The target is a DHHA1 domain-containing protein from Bacillales: TLGNVLVVYGEGWNTGILGIVASKLVGTYSRPAIVLGIDPVTGIAKGSGRSVDAFHLYQALDKHRDLMTAFGGHPMAAGLTLPAENLTELEAKLQEEASFLSKEDFRPALKREEKINIAD

The starting design was an 89-residue helical minibinder: SRERFERAFRFFEKLQNRETEDEEKKEFALAMLAILAVEYNLSKSEEELKEFIESRLKKASENYPEYRELFEEFFKVIEKNLKELFRLQ

The predicted pose of the binder on its target:
Amino acid sequence: TLGNVLVVYGEGWNTGILGIVASKLVGTYSRPAIVLGIDPVTGIAKGSGRSVDAFHLYQALDKHRDLMTAFGGHPMAAGLTLPAENLTELEAKLQEEASFLSKEDFRPALKREEKINIAD
Amino acid sequence: SRERFERAFRFFEKLQNRETEDEEKKEFALAMLAILAVEYNLSKSEEELKEFIESRLKKASENYPEYRELFEEFFKVIEKNLKELFRLQ
């Protein structure tokens, strides 16, 4: 089943375009999404996150600052850097932060413009 | 399962990092990689995943007709690698 927050990553993914990709995942799955690229030499993950109105992404990340070497952003959009070994724990903590949400909190209006935004 | 999925990703992996490529194409390629990763873990069969991806690329072709040939090449690469992935099961 699909989690309440998507955390997706890959080695060598182009970190310069992750924000756009995260936005596309939010539009596709109606979930907050964090997308990261892992540098296979250093083991450092660098990523971007986008969220939905019901989930304050910056605040959620701030609670778990100890897992990251850097982060910043806004309630709905964030950038972050962390050791790749911490990704599993960060994902688990973010699922916990989102545990109060129901599927209905994530679903956009069905006739609303998800189709238009998904012109991805 | 991750290793099997990597074969489906090879074309998109190269495209999303190609410095000479149009930014919109690089963004599309990486978005497709991310969607494939999510959908692979959710899909029960090669056919289900193939149908999902084909539908997404067809919709994208309607919205970006200038990229139709590129999207068709992406699907061929995905389809080839998905068959290989499921053959190894």

The site is a largely hydrophobic patch formed by target W13, I17, I20, V21, L25 and Y29. Binder helix 2 lay across it, while helix 1 hydrogen-bonded to the target loop at G12 and N14. All structures and outcomes here were computed, not measured.

## Mutant 1

The swaps were N17→Y and K26→L. Binder N17 had hydrogen-bonded to the backbone of target G12, and K26 had grazed target N14 and I17. Predicted binding was weaker, and the mutant could not be placed reliably. Tyrosine may have been too long to reproduce asparagine's bond, though either swap could have been responsible.

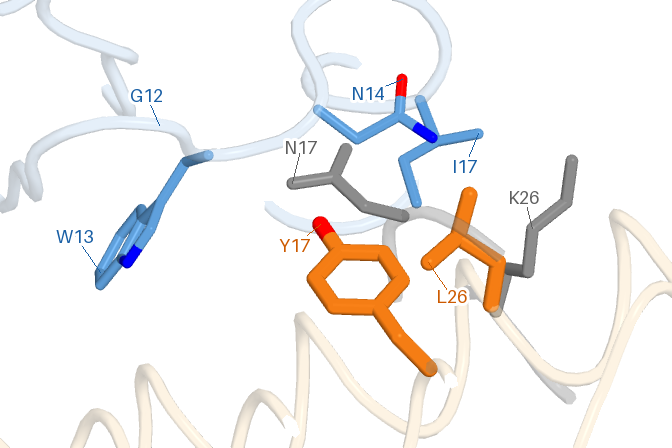
N17→Y and K26→L overlaid on the earlier pose near target G12, W13, N14 and I17, with old side chains gray, new ones orange and target residues blue. In every panel, a dashed line is a polar contact in that particular model; only those that persist from model to model count as bonds in the text.

## Mutant 2

F12→L came with Q16→L. Binder F12 had no stable contact, whereas Q16 had hydrogen-bonded to target G12 and N14 and rested against W13. The calculation disfavored the pair and gave no dependable pose. Leucine cannot make glutamine's side-chain hydrogen bonds, but shrinking F12 might also have disturbed the binder's fold.

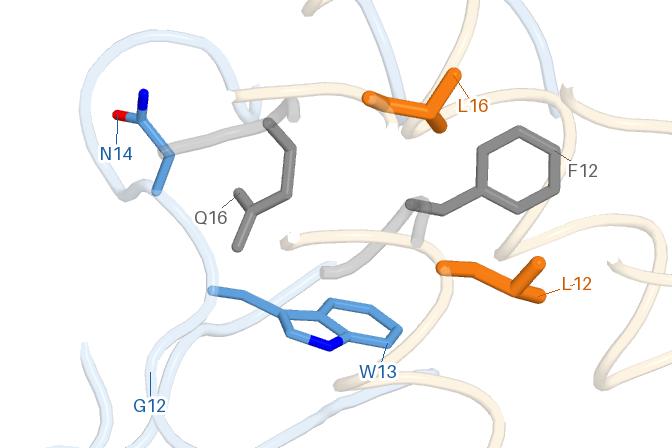
Q16→L and F12→L overlaid on the earlier pose beside target G12, W13 and N14.

## Mutant 3

A31→I and E39→N changed helix 2, where A31 had touched target V21 and E39 had hydrogen-bonded to target Y29. The mutant ranked worse, with an uncertain pose. Asparagine may have been too short to reach Y29, and both new residues suit helices less well than the old.

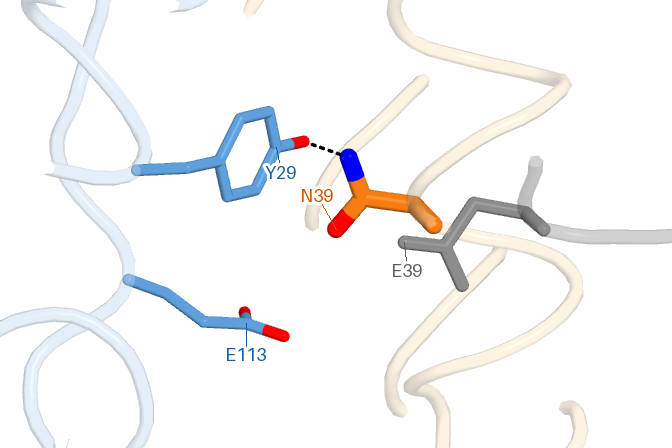
E39→N with target Y29 and E113.

## Mutant 4

This mutant combined F9→Y, N41→R, L42→A and F71→Y. Binder L42 had lain against target T1 and L2, F9 had brushed W13, and the others had no lasting contact. Predicted affinity rose, and it became the working design.

The pose shifted. Binder R41 hydrogen-bonded to the backbone of target V7 and formed a salt bridge with E91. A42 kept L2 and made a backbone hydrogen bond with T1, V38 reached target L6, and neither tyrosine engaged the target. Arginine's reach and charge plausibly anchored this end of helix 2, although no swap was tested alone.

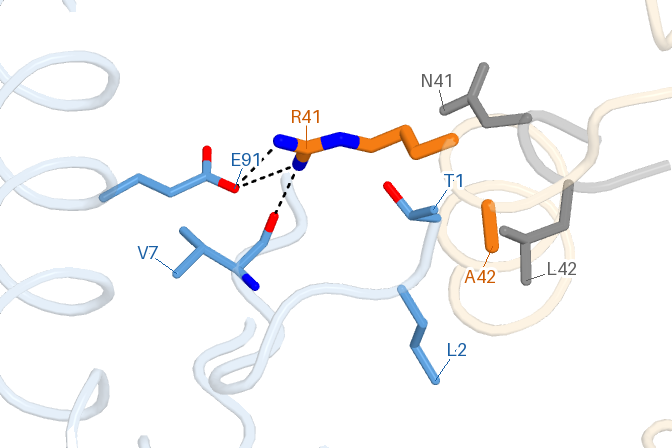
L42→A and N41→R with target T1, L2, V7 and E91.

## Mutant 5

A31→L and V38→I enlarged two side chains. Binder A31 now only skimmed target V21 and K24, while V38 touched L6 and Y29. The calculation favored the pair, and both swaps were carried forward.

Binder L31 nestled against target V21, K24 and L25, I38 added V8 and L25, and A34 gained V8. The extra carbon probably filled spare room over the hydrophobic patch.

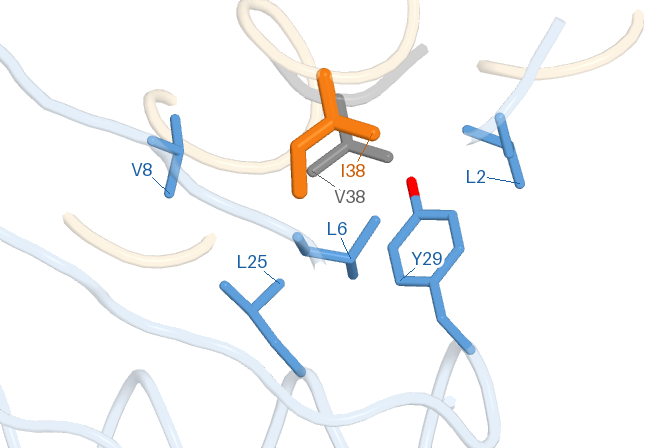
V38→I among target L2, L6, V8, L25 and Y29.

## Mutant 6

A34→Y was paired with K59→I. Binder A34 had sat against target V8, W13 and L25, while K59 had no steady partner. Predicted binding was far weaker, and no reliable pose emerged. A ring probably could not fit where alanine's methyl group had, though K59→I may have contributed.

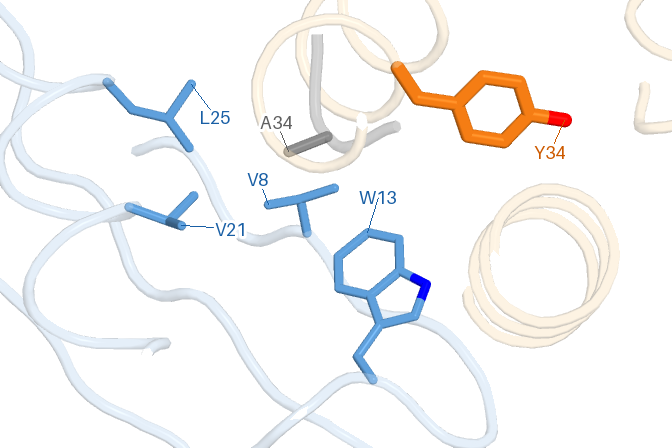
A34→Y overlaid on the earlier pose among target V8, W13, V21 and L25.

## Mutant 7

The swaps were E23→M, L33→F, A37→M and I38→M. Binder E23 and A37 had grazed target I17 and V8 respectively, L33 had touched W13, and I38 had met L6, V8, L25 and Y29. The mutant ranked worse.

Binder M23 packed against I17, F33 and M37 both touched W13, and M38 kept isoleucine's partners. However, Q16 lost its hydrogen bonds, so added bulk around W13 may have displaced the target loop from helix 1.

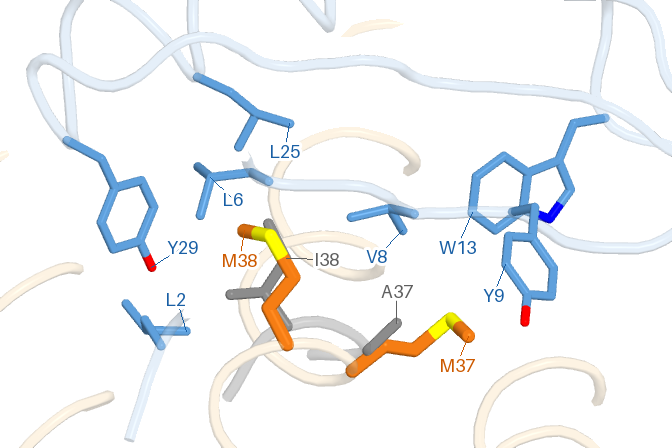
I38→M and A37→M near target L6, V8, W13, L25 and Y29.

## Mutant 8

Q16→L and N17→E replaced the binder residues bonded to the target's G12 loop, while K59→E and L85→K changed positions without stable contacts. Predicted affinity fell.

None of the new residues held the target, the pose moved, and binder A34 lost V8 and W13. Removing both amides may have loosened helix 1, since glutamate cannot donate a hydrogen bond to a backbone carbonyl.

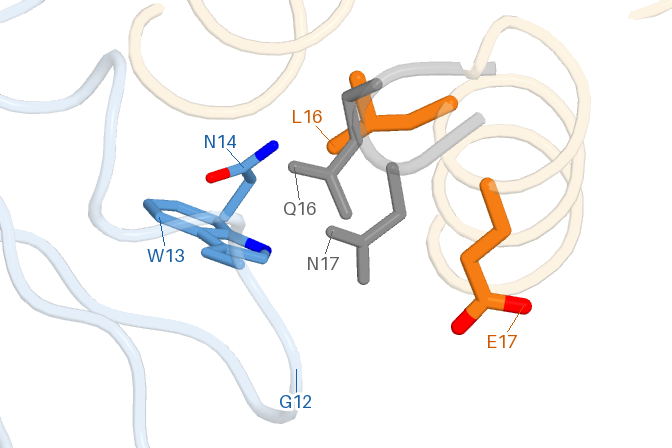
Q16→L and N17→E beside target G12, W13 and N14.

## Mutant 9

K26→A shortened a binder residue lying only lightly against target N14 and I17. The swap was predicted to be damaging. Alanine still brushed I17, so the contacts explain little. Leucine here had also been part of a poorer mutant, hinting that lysine's charge or reach mattered.

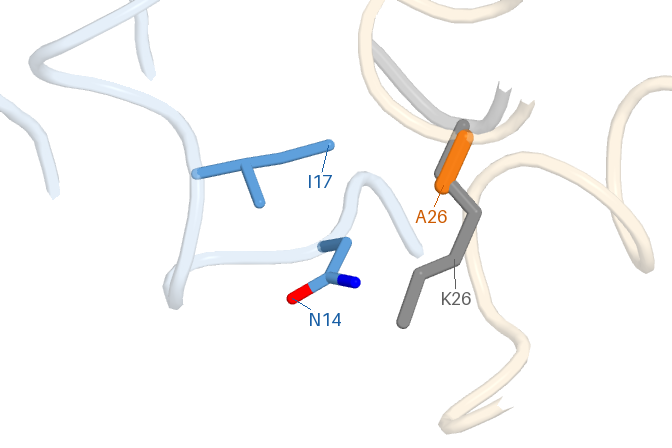
K26→A near target N14 and I17.

## Mutant 10

L33→M, I38→W, K44→H and N63→E came together. Binder L33 had touched target W13, I38 had met L6, V8, L25 and Y29, K44 had grazed T1, and N63 had no steady contact. The set was predicted to be tolerated, but was not kept.

Binder M33 retained W13, W38 traded L25 for V7, H44 made no lasting contact, and E63 touched target G27. Position 38 apparently had room for a large ring.

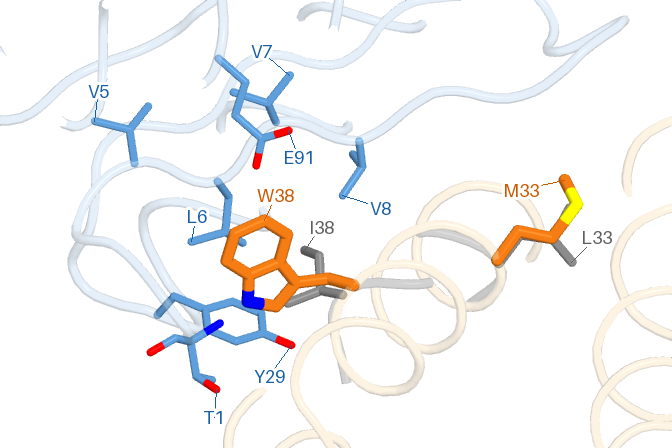
I38→W and L33→M, shown with target L6, V7, V8 and Y29.

## Mutant 11

Q16→L was combined with F52→S, K59→E and N63→D. Only binder Q16 had held the target, at G12, W13 and N14. Predicted binding was about the same, and the working design stayed.

Binder L16 merely skimmed the loop, N17 lost its hydrogen bond, and L33 and A34 lost W13. Meanwhile E59 brushed target T28 and D63 formed a salt bridge with K24, which may have offset the losses. The loop bonds thus seemed dispensable in this combination.

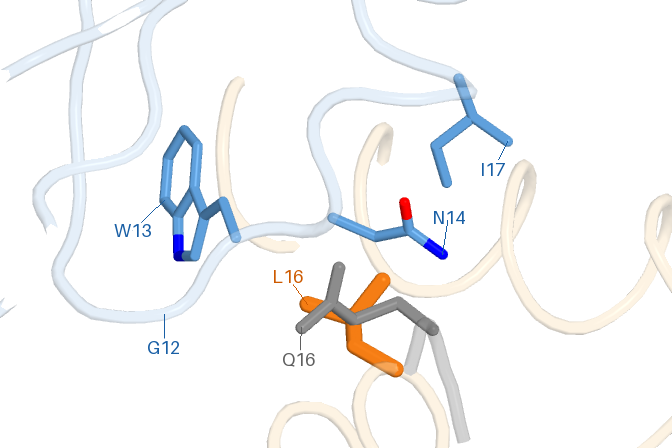
Q16→L beside target G12, W13, N14 and I17.

## Mutant 12

E23→Q and E27→L removed two negative charges. Binder E23 had brushed target I17, and E27 had lain against I17 and I20. The calculation disfavored the pair.

Binder Q23 made no stable contact, L27 exchanged I17 for V21, and L31 lost V21. Leucine may have competed with L31, or the acids may have complemented the nearby target K24.

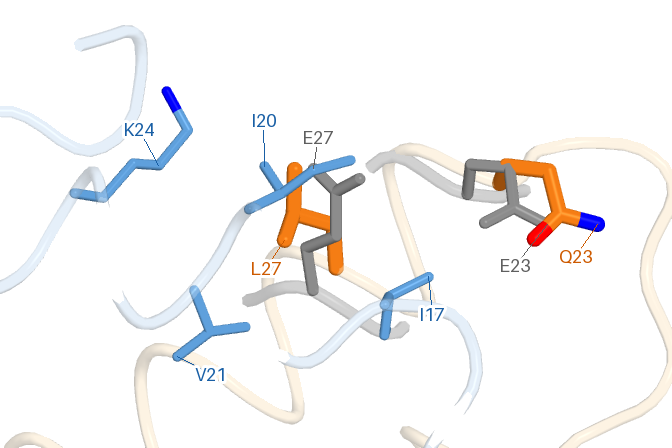
E27→L and E23→Q with target I17, I20, V21 and K24.

## Mutant 13

E39→Y alone replaced the binder glutamate that packed against and hydrogen-bonded to target Y29. Predicted affinity fell.

The new tyrosine found no steady partner, the pose shifted, and binder A34 and R56 lost V8 and Y29 respectively. Glutamate's bond to Y29 probably helped position the binder.

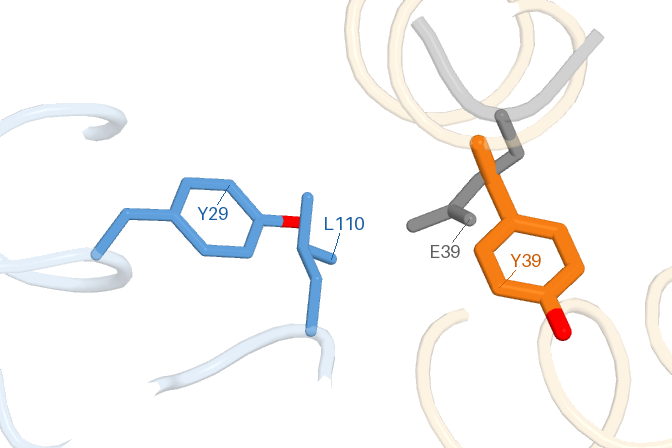
E39→Y near target Y29 and L110.

## Mutant 14

The swaps were F11→K, A37→I, K59→E and Y67→K. Only binder A37 had touched the target, lightly at V8. The mutant ranked worse.

Binder I37 met V8 and W13, while the others remained unengaged. The pose moved, Q16 lost its bond to G12, and A34 lost W13. As with methionine, bulk at 37 may have crowded W13, although replacing two aromatics with lysine could have weakened the fold.

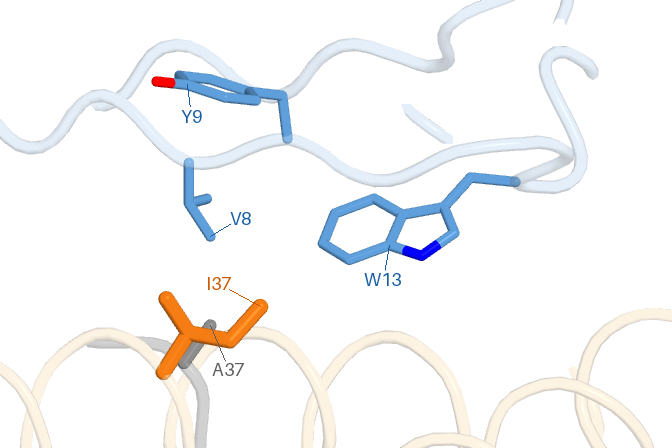
A37→I with target V8, Y9 and W13.

## Mutant 15

E23→M, E39→M, R56→Y and Y64→F came together. Binder E39 and R56 had both contacted target Y29, while E23 had grazed I17 and Y64 had grazed K24. Predicted binding was weaker.

Binder M39 and F64 had no stable contacts, M23 and Y56 only skimmed I17 and T28 respectively, and A34 lost L25. Letting go of Y29 was a plausible cause, consistent with E39→Y.

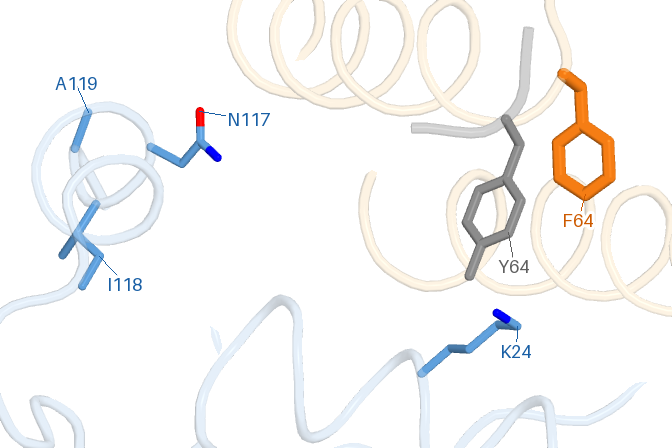
Y64→F near target K24, N117, I118 and A119.

## Mutant 16

N81→L changed a residue in binder helix 4 with no steady target contact. Predicted affinity rose sharply, and the swap was kept.

L81 did not engage the target either, so its own contacts cannot explain the gain. Leucine favors helices and may have stabilized the bundle. In the resulting model, binder E51 and E66 formed salt bridges with target K115 and K24 respectively, K59 touched T28, and N63 hydrogen-bonded to the backbone of G27.

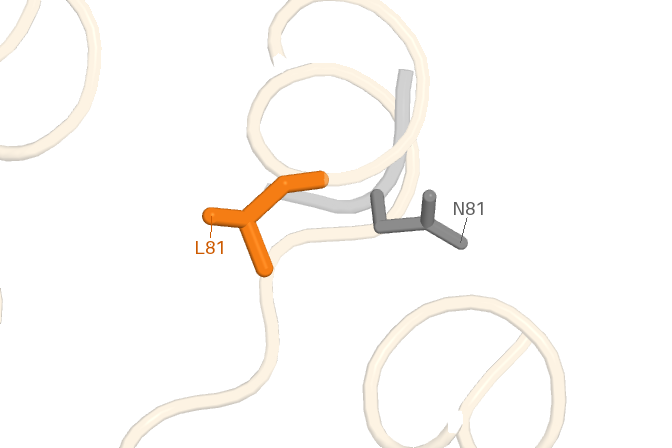
N81→L with the old binder overlaid on the new pose and no target residue close enough to draw.

## What the target wants

Mutant 16 was the overall best, ranking far better than the start with a confidently predicted interface. It carried F9→Y, A31→L, V38→I, N41→R, L42→A, F71→Y and N81→L: SRERFERAYRFFEKLQNRETEDEEKKEFALLMLAILAIEYRASKSEEELKEFIESRLKKASENYPEYRELYEEFFKVIEKLLKELFRLQ

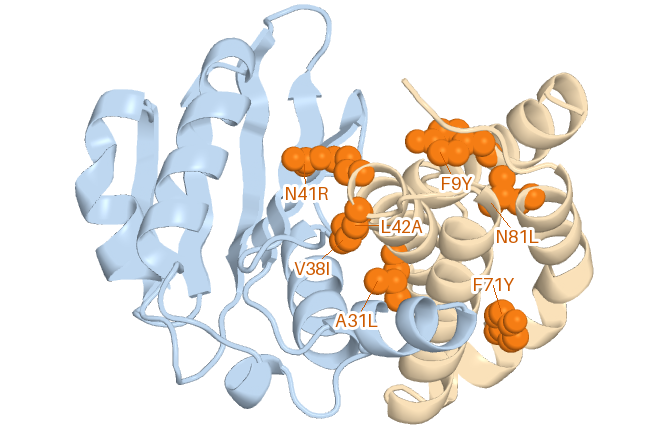
The final complex, with the target pale blue, the binder pale orange and side chains changed from the start as orange spheres.

The predictions favor a hydrophobic face on binder helix 2, with leucines at 30, 31 and 33 and isoleucine at 38 covering target V8, W13, V21 and L25. Position 38 appears to accept more bulk, whereas 34 and 37 seem best kept small.

Around that face, they favor polar anchors on the binder: glutamate at 39 for target Y29, arginine at 41 for V7 and E91, and an acid near K24. Amides at 16 and 17 suit the G12 loop, though their bonds may be replaceable by contacts elsewhere. Away from the interface, leucine is favored at 81.

The predictions argue against crowding target W13, giving up the bond to Y29, trimming binder K26, or removing the charges at binder 23 and 27 together.